The binder covers a patch of the Peptidase M15A C-terminal domain-containing protein from Bacteroidota that is built mostly from loops, with a little helix and strand. Arginines and lysines lie there among histidines and aliphatic side chains. All structures and binding effects here are predictions from evaluating modelled interfaces, and none is measured.

Target sequence: MYRYGAILCFLCLTSFCFSQAKVEPSKEYLLHLDAAKSHGVTLIKDQKQLNRLISKGSLVKVKQRGYGYRVTDLTHSHPYLVPQANKIVADIAREFVRITGQNFFVVTSLTRTLEDQKRLRKVNSNASVNDSSHNFGAAFDISYVRFNHQLQHNKKLEKHLEDVLQSFVRAGKIFYVKENKIKCFHVIVRQ

Starting minibinder: MTKDEFLDKFKEAFGSFDKDDKNPRAFLIFIWENFGQEMADAYEKYGGDDIFFEYLEAREARQ

Predicted structure:
């Protein structure tokens, strides 16, 4: 809520505050968010709600060590997804192994509560505190610079991983975004 | 790398990092690319995400 507060202080604040015209999210971002919301899980606000969803089986544990993938130590997300998204992680990893042999990729983020999201303090134009695809149990991040526990540039494995993701996009199973700042593929699972 | 050496480098890295970026995942990549592999490994070993948030809170308290 903006207000022209008291006098000259308000005018100084309005100079800084009035540059805050809200940035509209892109159509692509909204499409991805709608896909994340499509699995029947409402916005996950906090740990209590997360625990309830787990106990009901609405979210399932993602293996820390799966065939073709690993989950890193998570600091701001939880190793749980809706069942369909957990299956898609495993399916992507199986195809990655089929193409590349005995390699694994690393998942670096999974489900976030709104509480977790607030700790990240993101102010991006494409996100609000309430509207992250990670908040619905149907999105995860795969590092494209962590293969076989090595933080390194591996253009061959990165290309193969992206080729697998593209095949899942063509099959109508996911959307993804390549996030260069954090060197990950942000994957959103479709219904 | 010792924890003391890491913390000295951490202070330098934090001062150089985008002050508007509050994502510890972006900070780790920044460290990896600009300070090297040994510091990125130390970041994960010494709980760098928690230290990053402490630095953010301290900076915000000072303005």
């Amino acid at each position: 809520m903006y207000r022209y507060g008291a006098i000259l202080c308000f005018l100084c604040l309005t100079s800084f505050c009035f540059s805050q015209a809200k940035v509209e999210p892109s159509k692509e971002y909204l499409l991805h968010l709608d896909a994340a919301k499509s699995h029947g899980v409402t916005l996950i606000k906090d740990q209590k709600q997360l625990n309830r969803l787990i106990s009901k089986g609405s979210l399932v544990k993602v293996k820390q060590r799966g065939y073709g993938y690993r989950v890193t130590d998570l600091t701001h997300s939880h190793p749980y997804l809706v069942p369909q998204a957990n299956k898609i992680v495993a399916d992507i990893a199986r195809e990655f192994v089929r193409i590349t042999g005995q390699n694994f990729f690393v998942v670096t983020s999974l489900t976030r509560t709104l509480e977790d999201q607030k700790r990240l303090r993101k102010v991006n134009s494409n996100a609000s505190v309430n509207d992250s695809s990670h908040n619905f149990g149907a999105a995860f991040d795969i590092s494209y610079v962590r293969f076989n526990h090595q933080l390194q540039h591996n253009k061959k494995l990165e290309k193969h991983l992206e080729d697998v993701l593209q095949s899942f996009v063509r099959a109508g199973k996911i959307f993804y975004v390549k996030e260069n700042k954090i060197k990950c593929f942000h994957v959103i699972v479709r219904q | 790398m010792t924890k003391d050496e890491f913390l000295d480098k951490f202070k330098e890295a934090f001062g150089s990092f985008d002050k508007d970026d509050k994502n510890p995942r972006a900070f780790l990549i920044f460290i990896w690319e600009n300070f090297g592999q040994e510091m990125a490994d130390a970041y994960e070993k010494y709980g760098g995400d928690d230290i990053f948030f402490e630095y953010l809170e301290a900076r915000e308290a000072r303005q």

The binder has 63 residues, so higher numbers always belong to the target. Its second and fourth helices, and the loop before the second, supply most of the starting contacts. Each candidate is built from and compared with the parent sequence, the best design so far.

## Candidate 1

I29W/E57D is predicted to be severely damaging. In the parent, Ile29 in helix 2 packs against target Ile182 and Lys183, while Glu57 in helix 4 has no lasting partner. The candidate cannot be placed reliably on the target. Tryptophan may be too bulky, though the replacements are not separated.

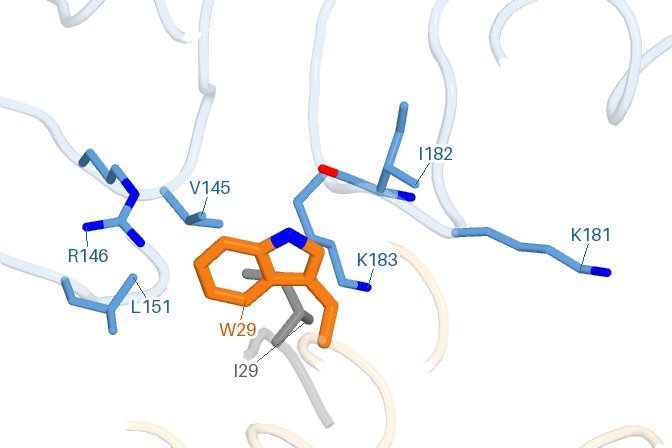
I29W near target Ile182 and Lys183, with the old side chain gray, the new one orange and target residues blue. Only one of the repeated predictions is pictured each time, with dashes for its possible hydrogen bonds; a bond that most other predictions lack is treated as absent in the text.

## Candidate 2

N23Y is predicted to weaken binding. Loop residue Asn23 only grazes Ile182, whereas tyrosine lies against Leu120, Asn124 and Ile182 and makes a backbone hydrogen bond with Val123. However, the binder shifts, losing packing from Asp21, Arg25 and Ala26 onto Lys181 and Ile182. Those losses apparently outweigh the gains.

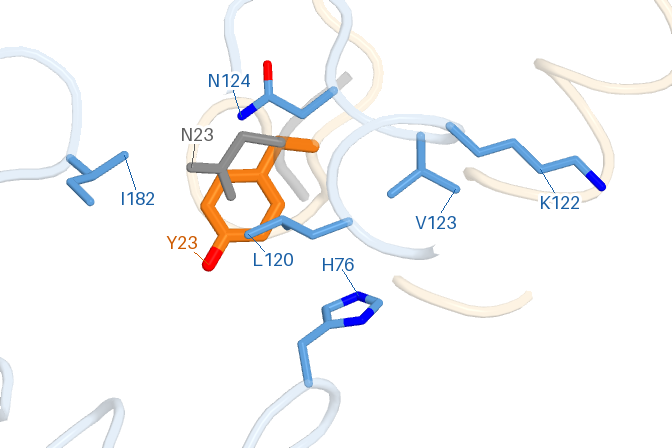
N23Y with target Leu120, Val123, Asn124 and Ile182.

## Candidate 3

With I29V/E57L, the design is expected to be a weaker binder. Valine keeps isoleucine's partners, and position 57 still has none. Elsewhere, Arg25 approaches the like-charged Arg146, and Asp21 stops packing on Lys181. Repulsion or the smaller valine could contribute.

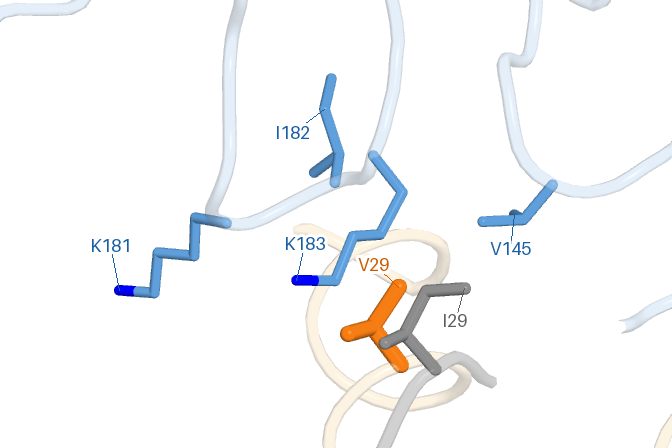
I29V with target Ile182 and Lys183.

## Candidate 4

W32H/F53H is predicted to weaken binding greatly. Trp32 in helix 2 normally covers Val145, Leu151, Gln152 and His153, and Phe53 in helix 4 rests on His76 and Leu120. No dependable binding arrangement emerges, plausibly because histidines offer less nonpolar surface.

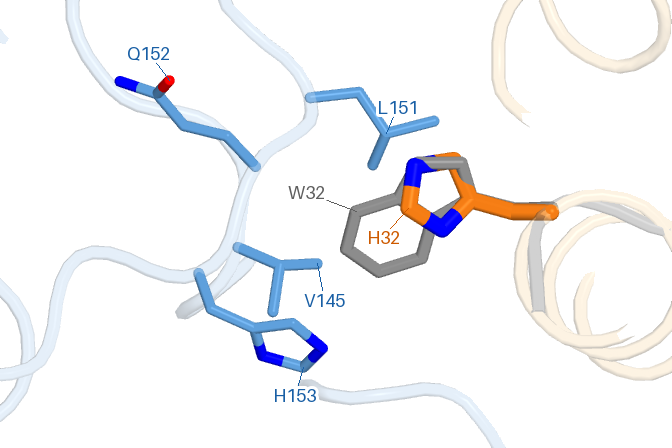
W32H overlaid on the parent's pose, near target Val145, Leu151, Gln152 and His153.

## Candidate 5

D21S/F53L is predicted to be damaging. Serine gives up the loop's salt bridge from Asp21 to Lys181. Leucine merely brushes His76 and misses Leu120, and Asp49 loses its hydrogen bond to Thr75. Either the missing charge or the missing ring could be responsible.

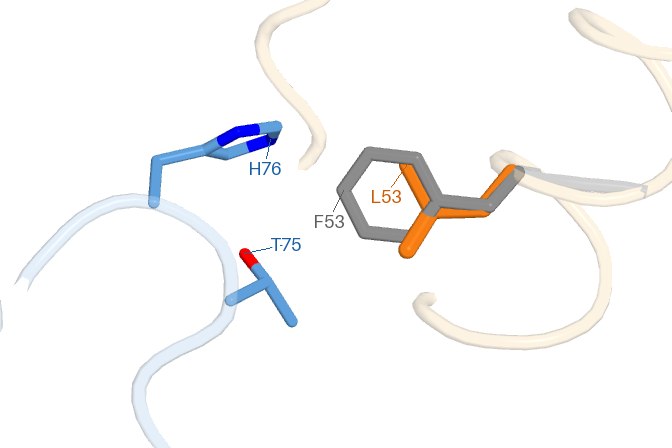
F53L near target Thr75 and His76, with the old binder overlaid on the new pose.

## Candidate 6

I29E/D49L is expected to give a far weaker binder. It puts a charge where Ile29 packs on Ile182, and removes the helix 4 carboxylate that hydrogen-bonds to Thr75. Both are plausible costs, but the model finds no trustworthy placement to examine.

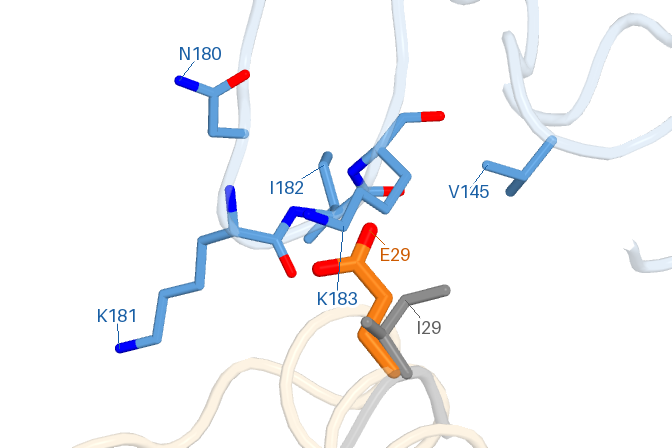
I29E overlaid on the parent's pose, near target Ile182 and Lys183.

## Candidate 7

Q37L is predicted to be highly damaging. Gln37 in helix 3 makes only glancing contact with Leu151, yet with leucine the binder's position becomes uncertain. So small a contact does not explain the result.

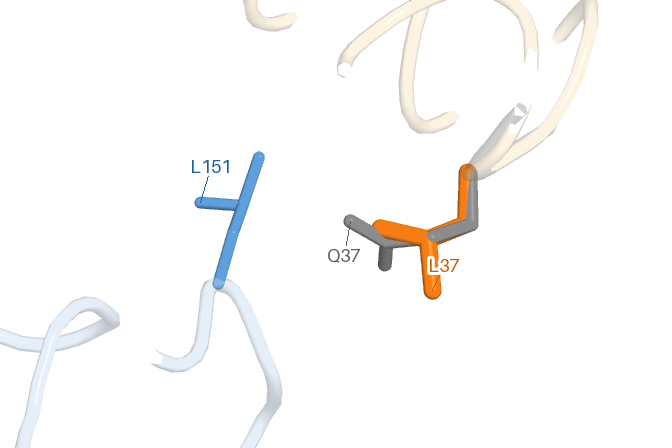
Q37L overlaid on the parent's pose, near target Leu151.

## Candidate 8

E57Q is predicted to be tolerated, leaving binding about unchanged. Neither acid nor amide steadily engages the target, so the charge appears dispensable here. The binder shifts, with Gln37 gaining a hydrogen bond to the Leu151 backbone and Asp21 losing packing on Lys181. The parent stays.

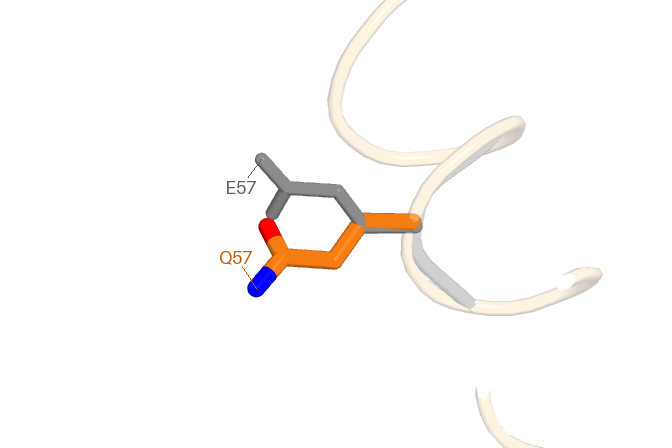
E57Q with the old binder overlaid on the new pose and no target residue close enough to draw.

## Candidate 9

P24A/A26L is predicted to weaken binding sharply. Early in helix 2, the parent's Pro24 contacts Leu120 and Ala26 contacts Lys181. The candidate has no convincing placement. Losing proline's rigidity or crowding position 26 might explain this.

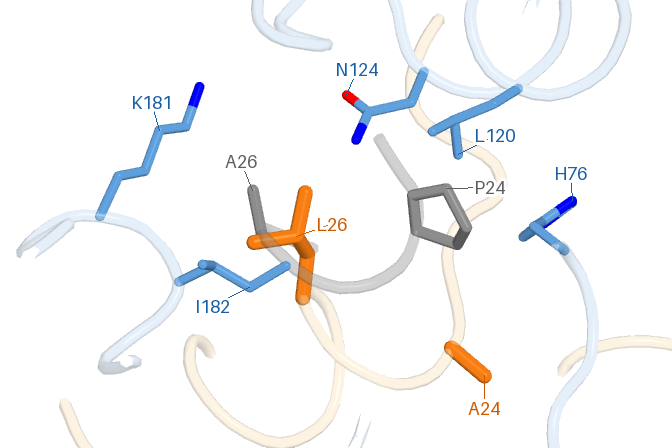
P24A/A26L near target Leu120 and Lys181.

## Candidate 10

N23D/R25E is predicted to strengthen binding. Arg25 packs on Ile182 in the parent, while Glu25 forms a salt bridge with Arg146. As the binder shifts, position 23 moves from the edge of Ile182 onto Leu120, joined by Lys22, and Ala26 leaves Lys181. Added negative charge probably suits this basic surface, although neither replacement is tested alone. This becomes the parent sequence.

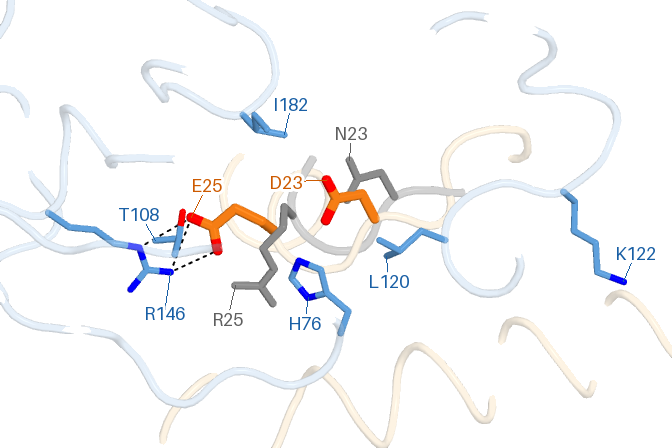
N23D/R25E with target Leu120, Arg146 and Ile182.

## Candidate 11

D49S is predicted to be tolerated, with no real change. In the current parent, Asp49 only skims Thr75, and serine does likewise, so little seems to be at stake. Aspartate is retained.

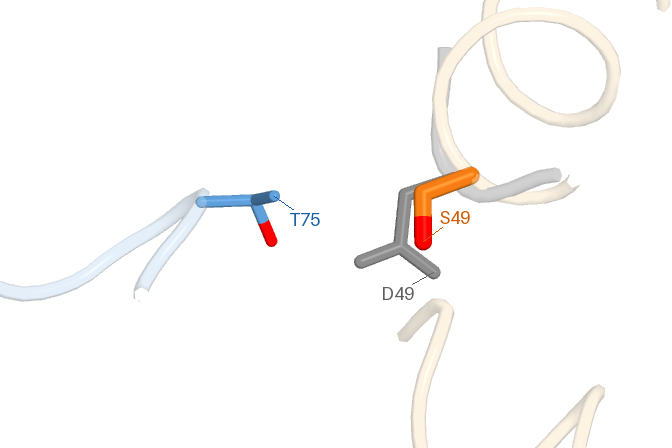
D49S beside target Thr75.

## Candidate 12

D8A/K22T is expected to make a stronger binder. Position 8 in helix 1 has no steady contact either way, and Thr22 packs on Leu120 as lysine does. Glu25, Ala26 and Phe53 gain packing on Ile182, Lys181 and Leu120, respectively, while Asp23 leaves Leu120. Removing a lysine near basic target residues may help, but the pair shares the credit. Both replacements are carried forward.

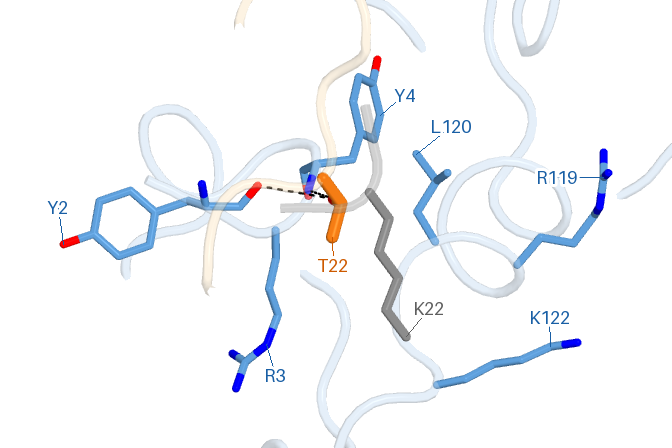
K22T with target Tyr4, Arg119, Leu120 and Lys122.

## Candidate 13

E57D is predicted to be highly advantageous. Glu57 barely reaches Lys122, whereas aspartate forms a salt bridge with Arg121. Thr22 also settles against Arg121 and Asp23 pairs with Lys122, although Ala26, Gln37 and Glu60 each lose a contact. The shorter side chain seems to position its charge better. Its presence in candidate 1 suggests that Trp29 or the earlier parent accounts for that outcome. This candidate is the new parent sequence.

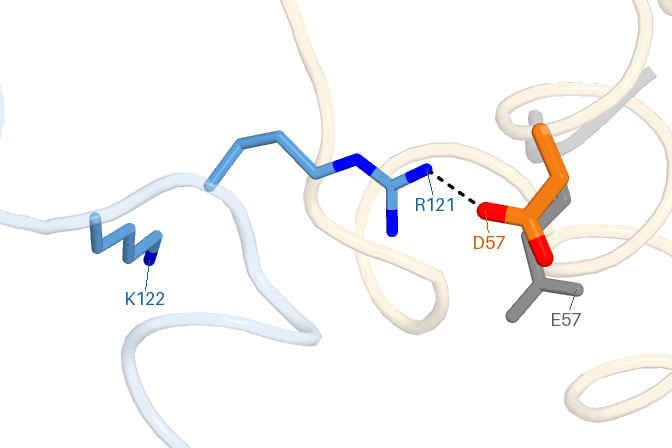
E57D with target Arg121 and Lys122.

## Candidate 14

For E44Q, binding is predicted to stay about the same. The helix 3 salt bridge to Arg146 gives way to faint contact with Arg146 and Leu151. Perhaps Glu25, which also pairs with that arginine, makes it redundant. The parent keeps Glu44.

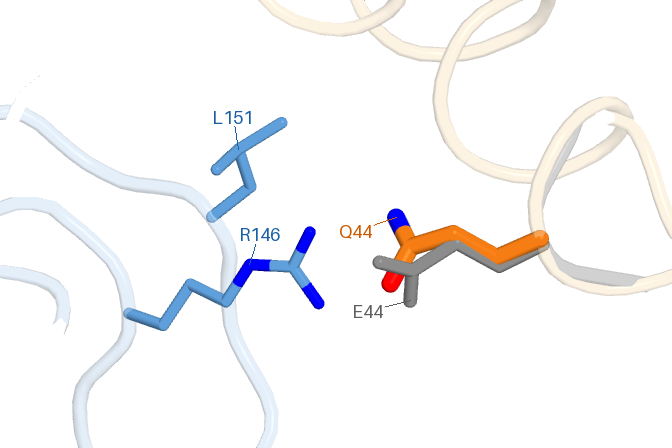
E44Q with target Arg146 and Leu151.

## Candidate 15

T22I/D49Y is predicted to be very damaging. In this parent, Thr22 hydrogen-bonds to the Leu120 backbone and Asp49 to Thr75. The larger replacements keep packing but lose both bonds, and Asp23, Pro24 and Glu25 lose packing too. Added bulk may unseat the binder.

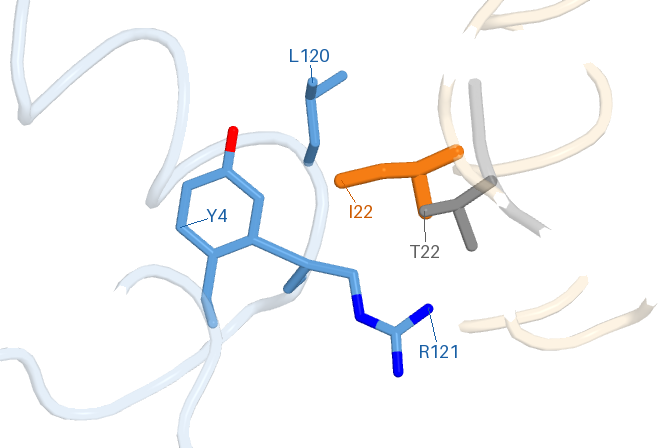
T22I with target Tyr4, Leu120 and Arg121.

## Candidate 16

E44W/E60Q is expected to yield a much weaker binder. Trp44 rests on Arg146 without a salt bridge, and Gln60 in helix 4 drops the bridge to Arg121. The Asp50 bridge to Arg119 also disappears, along with packing by Phe53 and Leu56. Since E44Q is tolerated, tryptophan's bulk or the lost charge at position 60 is the likelier cause.

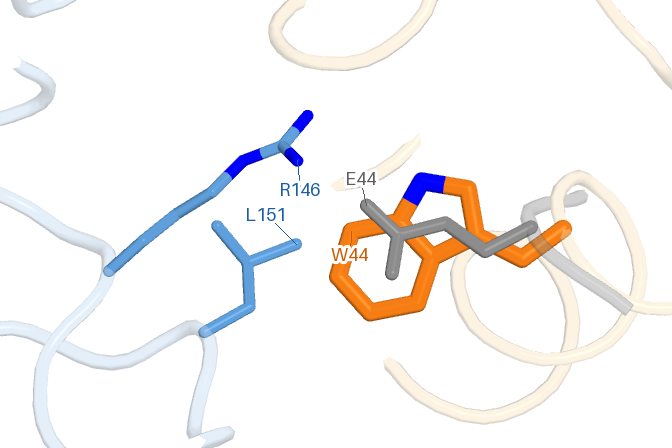
E44W with target Arg146 and Leu151.

## Candidate 17

E25L/F53Y is predicted to weaken binding substantially. Leu25 still contacts Ile182 but cannot pair with Arg146. Tyr53 gains a hydrogen bond to His76 but loses phenylalanine's contact with Leu120, and the Asp23 bridge to Lys122 breaks. The new bond apparently cannot repay these losses.

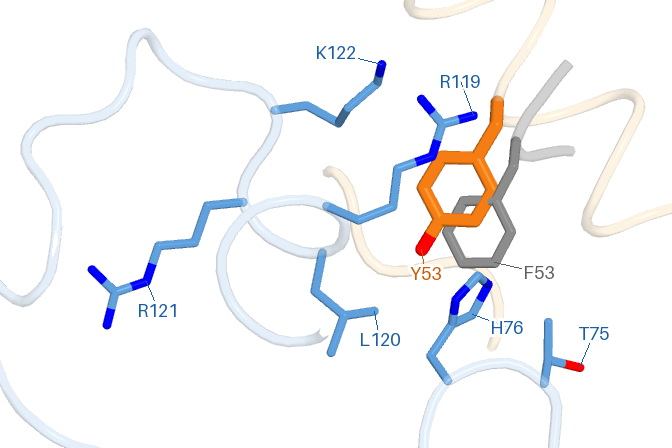
F53Y with target His76, Arg119 and Leu120.

## Candidate 18

L28I/L56R is predicted to be damaging. In helix 2, Ile28 preserves leucine's contact with Leu151. In helix 4, Arg56 still packs on Arg121 and adds a hydrogen bond to the Arg119 backbone, but brings like charges together. Pro24 and Phe53 lose packing on Leu120 and His76, respectively. Repulsion is a reasonable, unproven explanation.

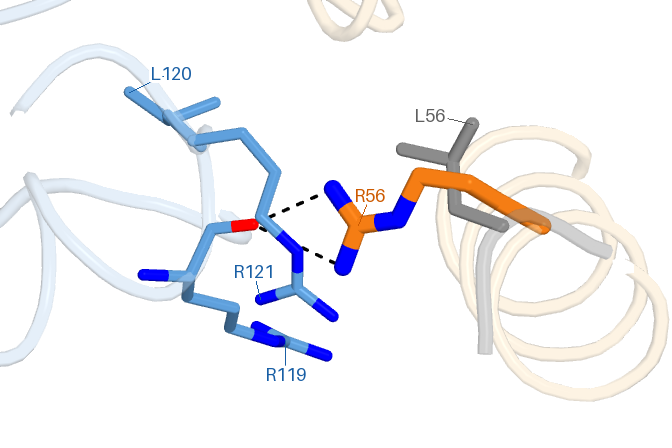
L56R with target Arg119, Leu120 and Arg121.

## The resulting design

Candidate 13 is the best overall. It carries D8A/K22T/N23D/R25E/E57D, has a confidently modelled interface and is expected to be a far stronger binder than the starting design.

Final sequence: MTKDEFLAKFKEAFGSFDKDDTDPEAFLIFIWENFGQEMADAYEKYGGDDIFFEYLDAREARQ

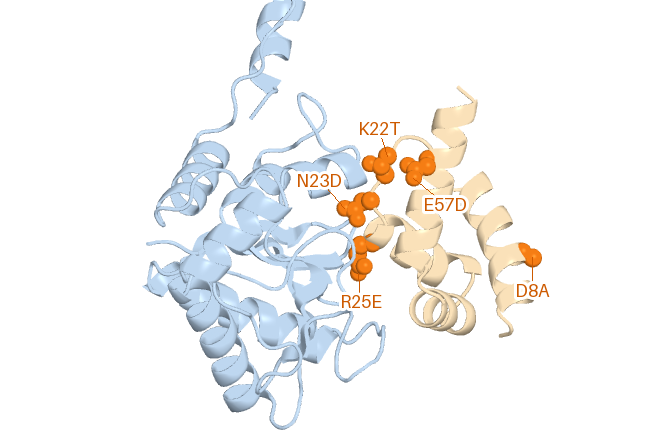
The final complex, with the target pale blue, the binder pale orange and side chains that differ from the start as orange spheres.

The predictions favor nonpolar contacts accompanied by well-placed acids. Binder Ile29 suits Ile182 and Lys183, Trp32 covers Val145 and Leu151 through His153, and Phe53 spans His76, Arg119 and Leu120. Pro24, Leu28 and Leu56 add packing, while Thr22 hydrogen-bonds to the Leu120 backbone.

Carboxylates meet the target's positive charges: Asp21 with Lys181, Asp23 with Lys122, Glu25 with Arg146, Glu33 with Lys183, Asp50 with Arg119, and Asp57 and Glu60 with Arg121. Aspartate at 57 has the clearest individual support, while position 44 accepts glutamine and position 49, in an earlier parent, serine.

The predictions disfavor positive charges facing these arginines, bulkier side chains at 22, 23, 26, 29, 44 and 49, substitutes for the two aromatic residues, and leucine at 37. Most of these warnings rest on paired replacements, so individual blame remains uncertain.